Mutating a minibinder against a Dictyobacter thioesterase domain-containing protein

The target was a thioesterase domain-containing protein from Dictyobacter, and the sequence used may represent just one domain of it.

Target sequence: MRIQSEDNLYFIQLTLQEVNMLYYPGVCVQIEASAHGFSASMHSVWWSIDDMHVFLTDLVRLEQQRAGTAVLVSMSPSEAILSFQSVDRVGHMIAKIDLTRSVLLSTAAQCIDHHLSVAFDIDVSLLPKLVRSFEQLIPKDEDEQQAVCT

Starting binder, a 73-residue design with three helices: MKSEREIELIILKVLKKKAEKEELSPEKIMEIAKEVYREYDPEASEEKVLRMAKGAYYKFRDAKKDGFIELPD

The site spanned strands and loops of the target. It offered aromatic side chains at Tyr23, Tyr24 and Trp46, a loop running through Met75, Ser76, Pro77 and Glu79, and a strand carrying Ser102, Val103 and Leu104. All structures and binding outcomes described here came from prediction, and none was measured. Each trial mutated the best design so far, called the template, and was compared with it.

Trial 1 put phenylalanine in place of the binder's Tyr58 and tyrosine in place of Asp62, both on helix 3. We'd expect this variant to bind more weakly than the template. Tyr58 had hydrogen-bonded to the target's Asn20 and the backbone of Tyr23 and Tyr24. Phenylalanine, lacking the hydroxyl, still lay against Trp46 and Met75 but made none of those bonds. Tyr62 gave up aspartate's hydrogen bond to Trp46, so either mutation could have been costly.

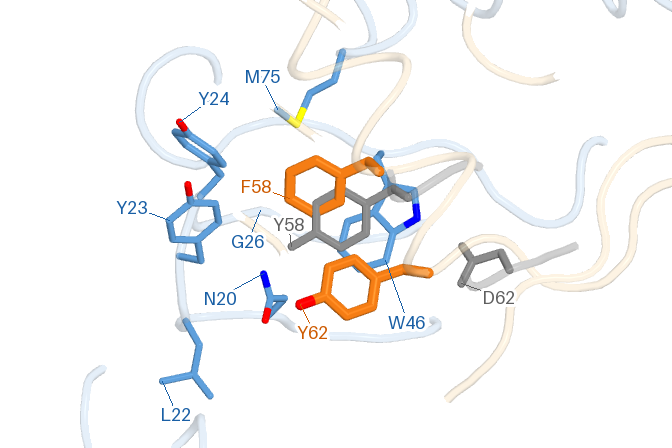
Phe58 and Tyr62 near the target's Asn20, Tyr24 and Trp46, with old side chains gray, new ones orange and target residues blue. These views use one predicted model apiece and draw its polar contacts as dashes; the text follows the consensus of the predictions, so the two can differ.

Trial 2 gave the binder glycine in place of Glu6, glutamine in place of Glu27, alanine in place of Tyr58 and glutamate in place of Lys59. Predicted affinity decreased. The pose shifted, Gly6 only grazed the target's Cys111, and Gln27 lost the hydrogen bond to Tyr23. Ala58 had no polar group to offer, while Glu59 turned a salt bridge with the target's Glu79 into a meeting of like charges.

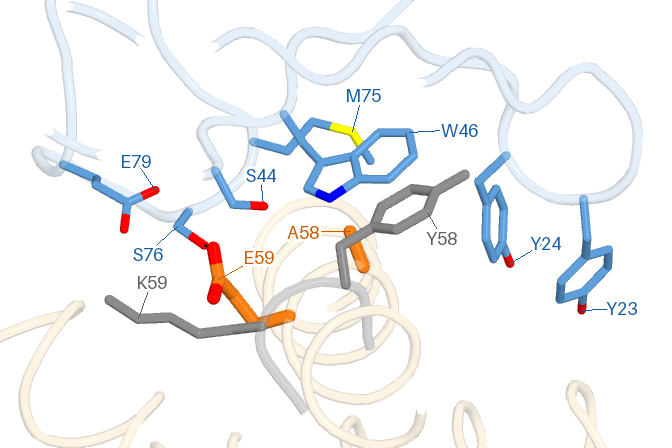
Ala58 and Glu59 with the target's Trp46, Met75, Ser76 and Glu79.

Trial 3 placed tyrosine at both Lys59 and Asp62 of the binder. Binding, as modelled, was much reduced. No reliable pose emerged, so the new contacts were unknown. The old side chains had supplied a salt bridge to the target's Glu79 and a hydrogen bond to Trp46, and two bulky rings may have suited those polar spots poorly.

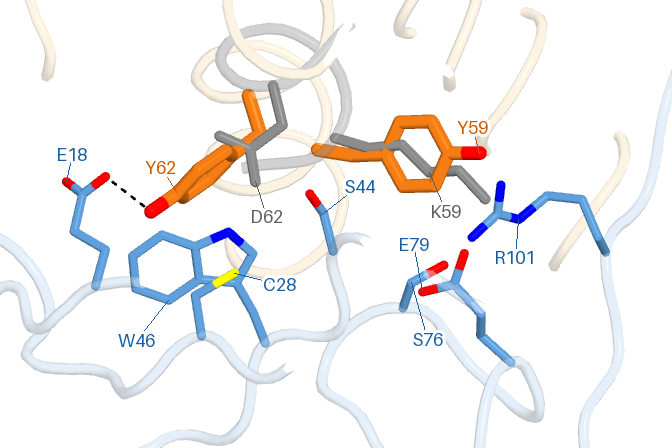
Tyr59 and Tyr62 with the target's Trp46, Ser76 and Glu79.

Trial 4 introduced glutamate in place of Leu9, on the binder's first helix, and leucine in place of Lys59. The computed affinity was far lower than the template's, and again the binder could not be placed with confidence. Leu9 had rested on the target's Ser102, Val103 and Leu104, a largely nonpolar patch where a charge would probably be unwelcome. Leucine at 59 also could not form a salt bridge with Glu79.

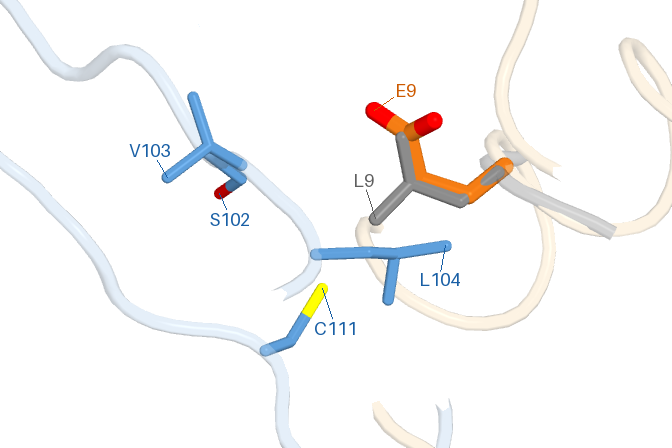
Glutamate in place of Leu9, with the target's Ser102, Val103 and Leu104.

Trial 5 used lysine in place of the binder's Arg61, on helix 3. In the prediction, the binder appeared to hold the target about as tightly as before, and the template stayed unchanged. Lysine kept the salt bridge to the target's Glu18, suggesting that either positive side chain could serve here.

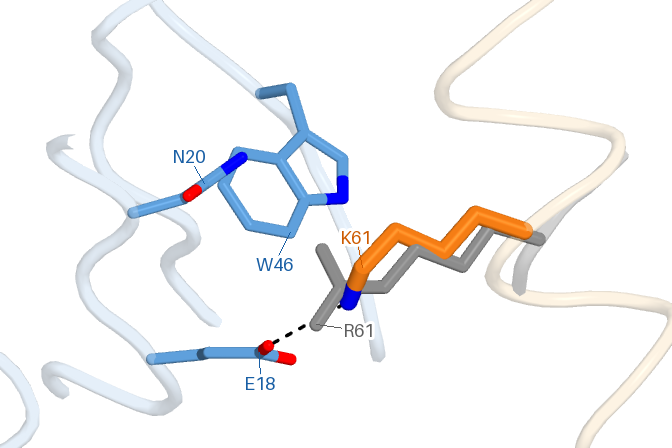
Lysine in place of Arg61, with the target's Glu18, Asn20 and Trp46.

Trial 6 put leucine in place of Glu8 on the binder's first helix and alanine in place of Pro26 on its second. Weaker binding than the template's was expected. Alanine still touched the target's Tyr23, as proline had. Leucine, however, could not repeat glutamate's hydrogen bond to Ser76 and only brushed that loop, making it the likelier cause.

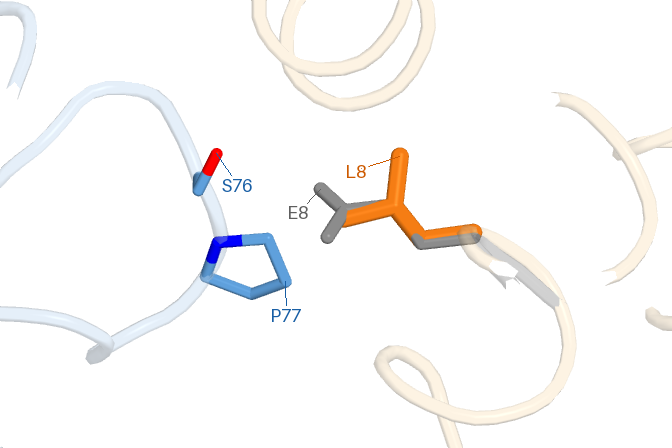
Leucine in place of Glu8, with the target's Ser76 and Pro77.

Trial 7 combined glutamine in place of the binder's Met30, on helix 2, with methionine in place of Lys59. Affinity was predicted to fall. Glutamine stayed against the target's Tyr24 and added a hydrogen bond to it, but Met59 lost the salt bridge to Glu79 and scarcely reached Ser76. The lost charge pair may have outweighed the new bond.

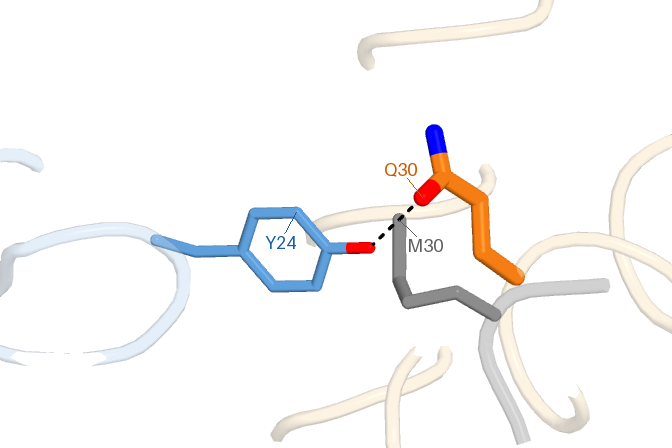
Glutamine in place of Met30, with the target's Tyr24.

Trial 8 gave the binder leucine in place of both Glu8 and Lys54, isoleucine in place of Tyr58 and valine in place of Pro72. Modelled binding was greatly reduced, and no trustworthy pose was found. The mutations removed the groups that had hydrogen-bonded to the target's Ser76, Asn20 and the backbone of Tyr23 and Tyr24. They also altered side chains resting on Tyr24 and Leu104, so no single cause stood out.

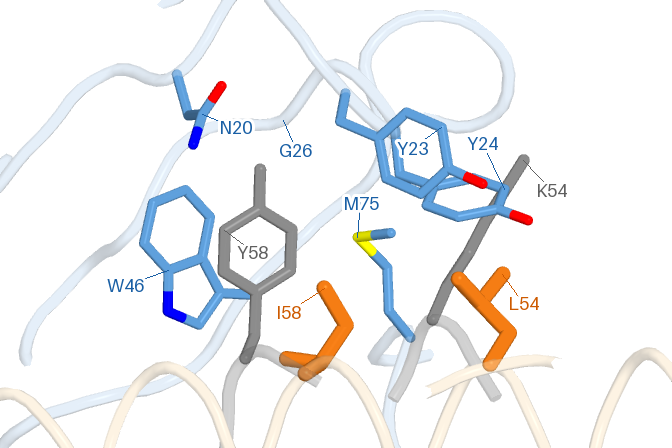
Ile58 and Leu54 with the target's Asn20, Tyr24, Trp46 and Met75.

Trial 9 put isoleucine in place of Lys65, on the binder's third helix, and glutamate in place of Pro72, in its tail. This variant's predicted affinity was lower than the template's. Proline had leaned on the target's Leu104, and lysine had lightly touched Glu18. Neither replacement kept a lasting contact, and a charged glutamate was plausibly a poor partner for leucine.

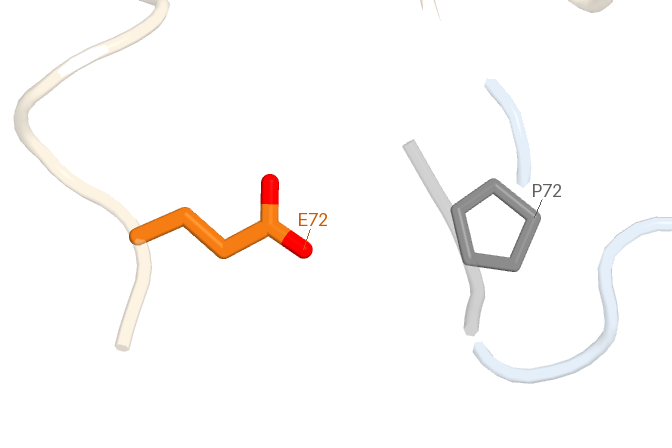
Glutamate in place of Pro72, with the old binder laid onto the new pose and no target residue close enough to draw.

Trial 10 made a single mutation, tyrosine in place of the binder's Asp62. As modelled, the binder appeared to grip the target less tightly. Aspartate had sat near the target's Glu18, a like charge, yet had touched Ser44 and hydrogen-bonded to Trp46. Tyrosine merely lay against Trp46, and the binder's Leu9 lost touch with Ser102 and Val103. A small hydrogen-bond acceptor seemed to fit here better than a large ring.

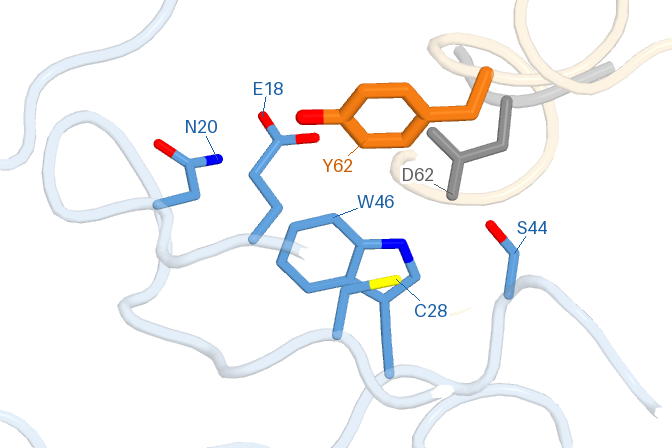
Tyrosine in place of Asp62, with the target's Glu18, Ser44 and Trp46.

Trial 11 shortened two binder side chains, with alanine in place of Leu9 and aspartate in place of Glu27. We'd expect weaker binding than with the template. Alanine lost all of leucine's packing along the target's Ser102 to Leu104, and aspartate no longer hydrogen-bonded to Tyr23. Both were probably too short to reach their partners properly.

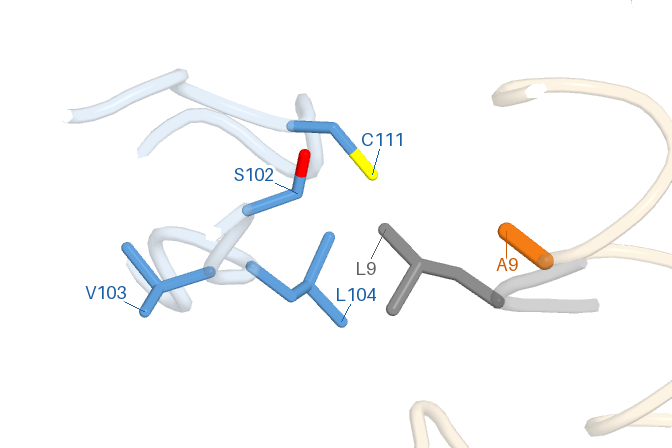
Alanine in place of Leu9, with the target's Ser102, Val103 and Leu104.

Trial 12 gave the binder isoleucine in place of both Pro26 and Phe68, valine in place of Tyr58 and leucine in place of Lys59. Computed affinity dropped. Ile26 still met the target's Tyr23, and Ile68 found His43. Val58 kept some packing but no hydrogen bonds, while the binder's salt bridges to Glu79 and Glu18 disappeared. Nonpolar contact apparently did not make up for those polar losses.

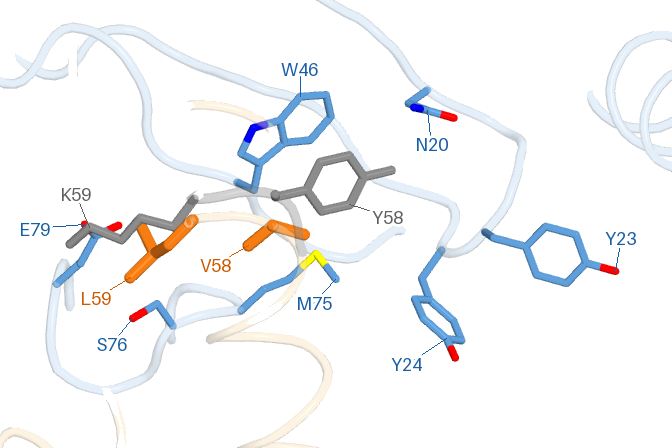
Val58 and Leu59 with the target's Trp46, Met75, Ser76 and Glu79.

Trial 13 used alanine in place of the binder's Met30. Binding was predicted to be enhanced, and this design became the template. Both side chains rested on the target's Tyr24, so the contacts did not explain the gain. Perhaps the smaller one let helix 2 settle more comfortably against the ring.

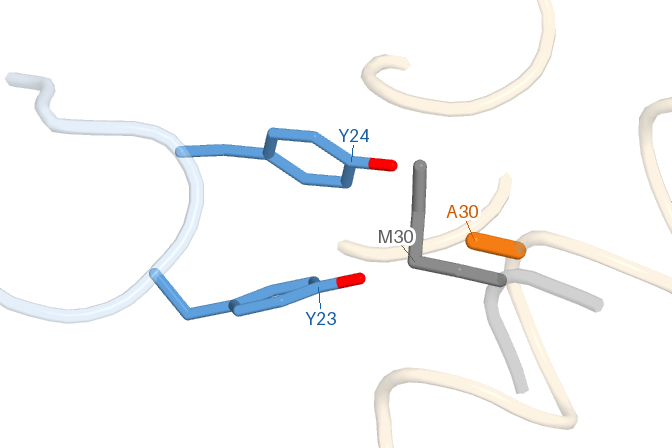
Alanine in place of Met30, with the target's Tyr23 and Tyr24.

Trial 14 gave the binder aspartate in place of Glu4, proline in place of Arg5, methionine in place of Lys54 and histidine in place of Tyr58. The modelled affinity was higher than the template's, and all four were carried forward. Asp4 stayed on the target's Pro77, and Pro5 joined it there, giving up arginine's hydrogen bond to Ser102. Met54 extended lysine's contact with Tyr24 to include Met75, a good match for a flexible nonpolar chain.

Unlike the earlier replacements for Tyr58, histidine offered both a ring and polar atoms. It kept the packing and the hydrogen bonds to the target's Asn20 and Tyr24 backbone, though not the one to Tyr23. The gain could not be assigned to any one mutation.

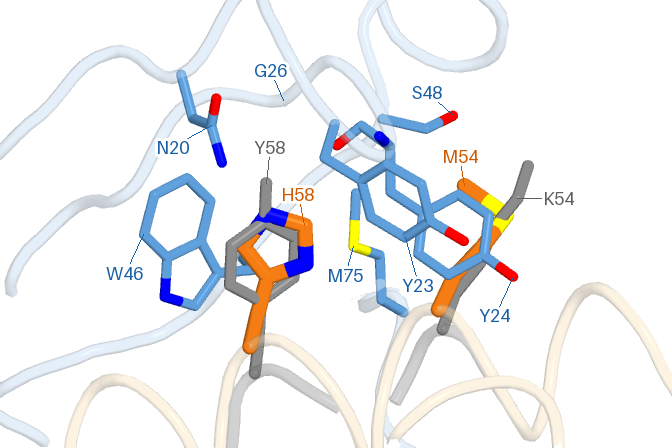
His58 and Met54 with the target's Asn20, Tyr24, Trp46 and Met75.

Trial 15 put lysine in place of Arg51 and methionine in place of Lys65, both on the binder's third helix. The binder was predicted to hold the target far less tightly. In the template, Arg51 had paired with the target's Asp51 and hydrogen-bonded to the backbone of Val73 and Ser74. Lysine kept only the salt bridge among those bonds, probably because it lacks arginine's broad array of donors. Met65 lost a salt bridge that Lys65 had by then formed with Glu18. The pose also shifted, and helix 2 lost its packing on Tyr23.

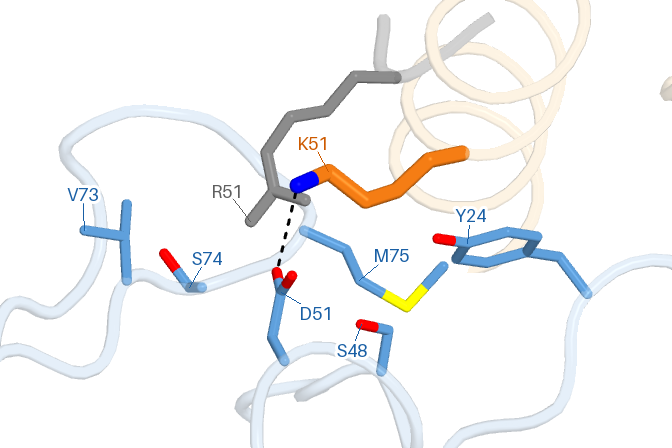
Lysine in place of the binder's Arg51, with the target's Asp51, Val73 and Ser74.

Trial 16 introduced lysine in place of Glu20, on the binder's first helix, and glutamate in place of Leu50, on its third. We'd expect stronger binding than the template's, and both mutations were kept. Glu50 lay against the target's Tyr24 as leucine had, while adding a hydrogen bond to it. That was the likelier source of the gain, although position 20, which made no stable target contact before or after, could have helped indirectly.

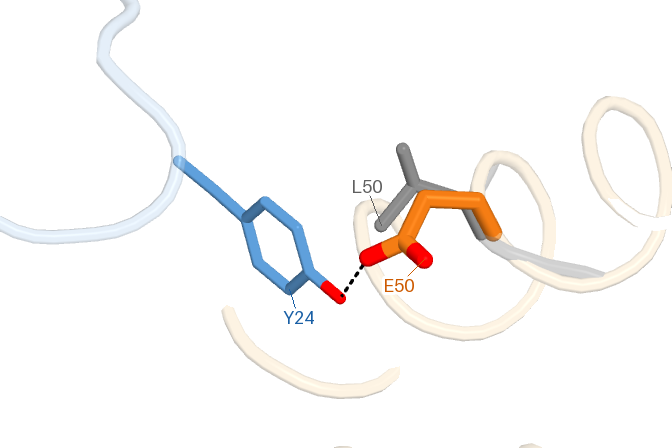
Glutamate in place of Leu50, with the target's Tyr24.

Trial 17 used methionine in place of the binder's Glu8. Affinity was expected to decrease. Glutamate had nestled against the target's Ser76 and hydrogen-bonded to it, whereas methionine only skimmed the loop. The binder's His58 also lost its bond to Asn20. As with leucine earlier, a nonpolar side chain seemed a poor match for the serine.

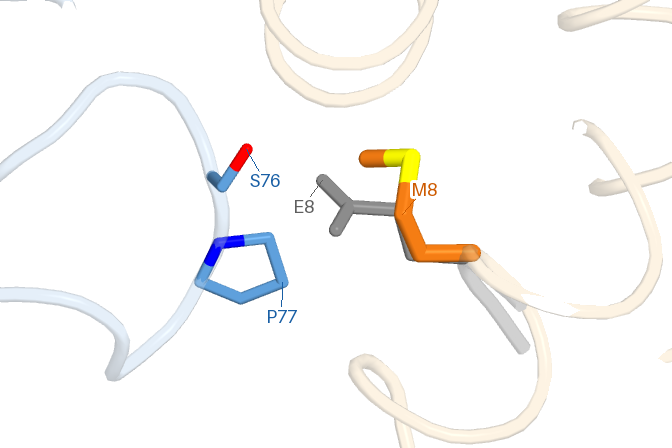
Methionine in place of Glu8, with the target's Ser76 and Pro77.

Trial 18 put methionine in place of Ala63 and asparagine in place of Asp66, on the binder's third helix. Predicted binding was roughly maintained, and the template was retained. Neither position engaged the target consistently before or after, which may explain the tolerance.

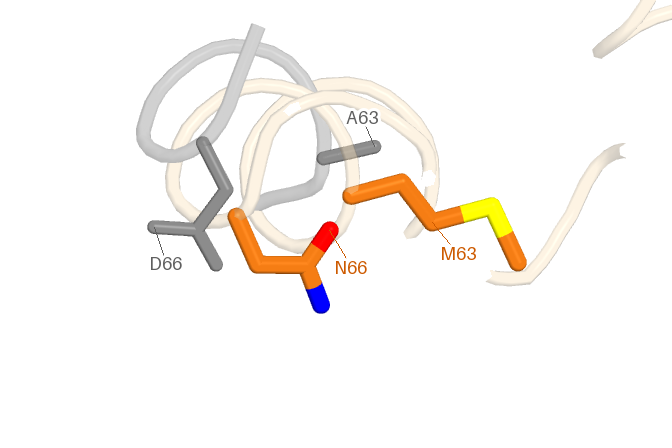
Met63 and Asn66, with no target residue close enough to draw.

The best design overall came from trial 16. It carried Asp4, Pro5, Lys20, Ala30, Glu50, Met54 and His58, had a confidently modelled interface, and was predicted to bind far better than the starting design.

Final binder: MKSDPEIELIILKVLKKKAKKEELSPEKIAEIAKEVYREYDPEASEEKVERMAMGAYHKFRDAKKDGFIELPD

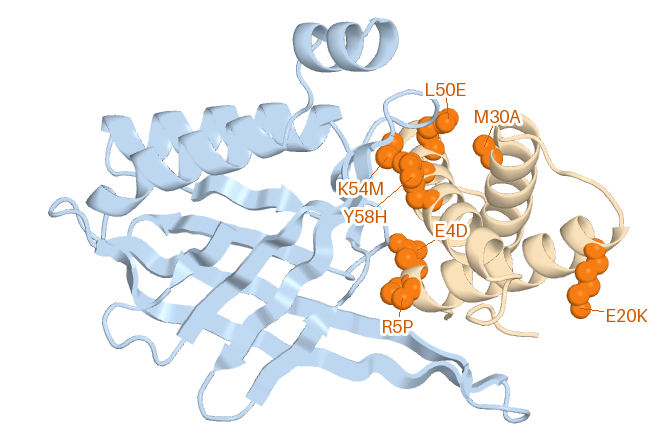
The final complex, with the target pale blue, the binder pale orange and side chains that differ from the start as orange spheres.

For this target, the predictions favored close packing around its Tyr23, Tyr24, Trp46 and Met75, combined with specific polar bonds. On the binder, that meant a small side chain at 30, a hydrogen-bonding glutamate at 50, methionine at 54 and a ring able to hydrogen-bond at 58. Position 9 seemed to need a sizeable nonpolar side chain for the target's Val103 and Leu104, with Pro72 adding contact nearby.

The favored designs also kept hydrogen-bond acceptors at binder positions 8 and 62, facing the target's Ser76 and Trp46. Positive charges met its acidic residues: Arg51 for Asp51 and the nearby backbone, Lys59 for Glu79, and Lys65 with either arginine or lysine at 61 for Glu18. The predictions argued against nonpolar replacements at 8, 58 or 59, tyrosine at 62, lysine at 51, and a charged or tiny residue at 9. The evidence was firmest at positions 8, 30, 61 and 62, where single mutations were tried, and the rest was inferred from mutations made together.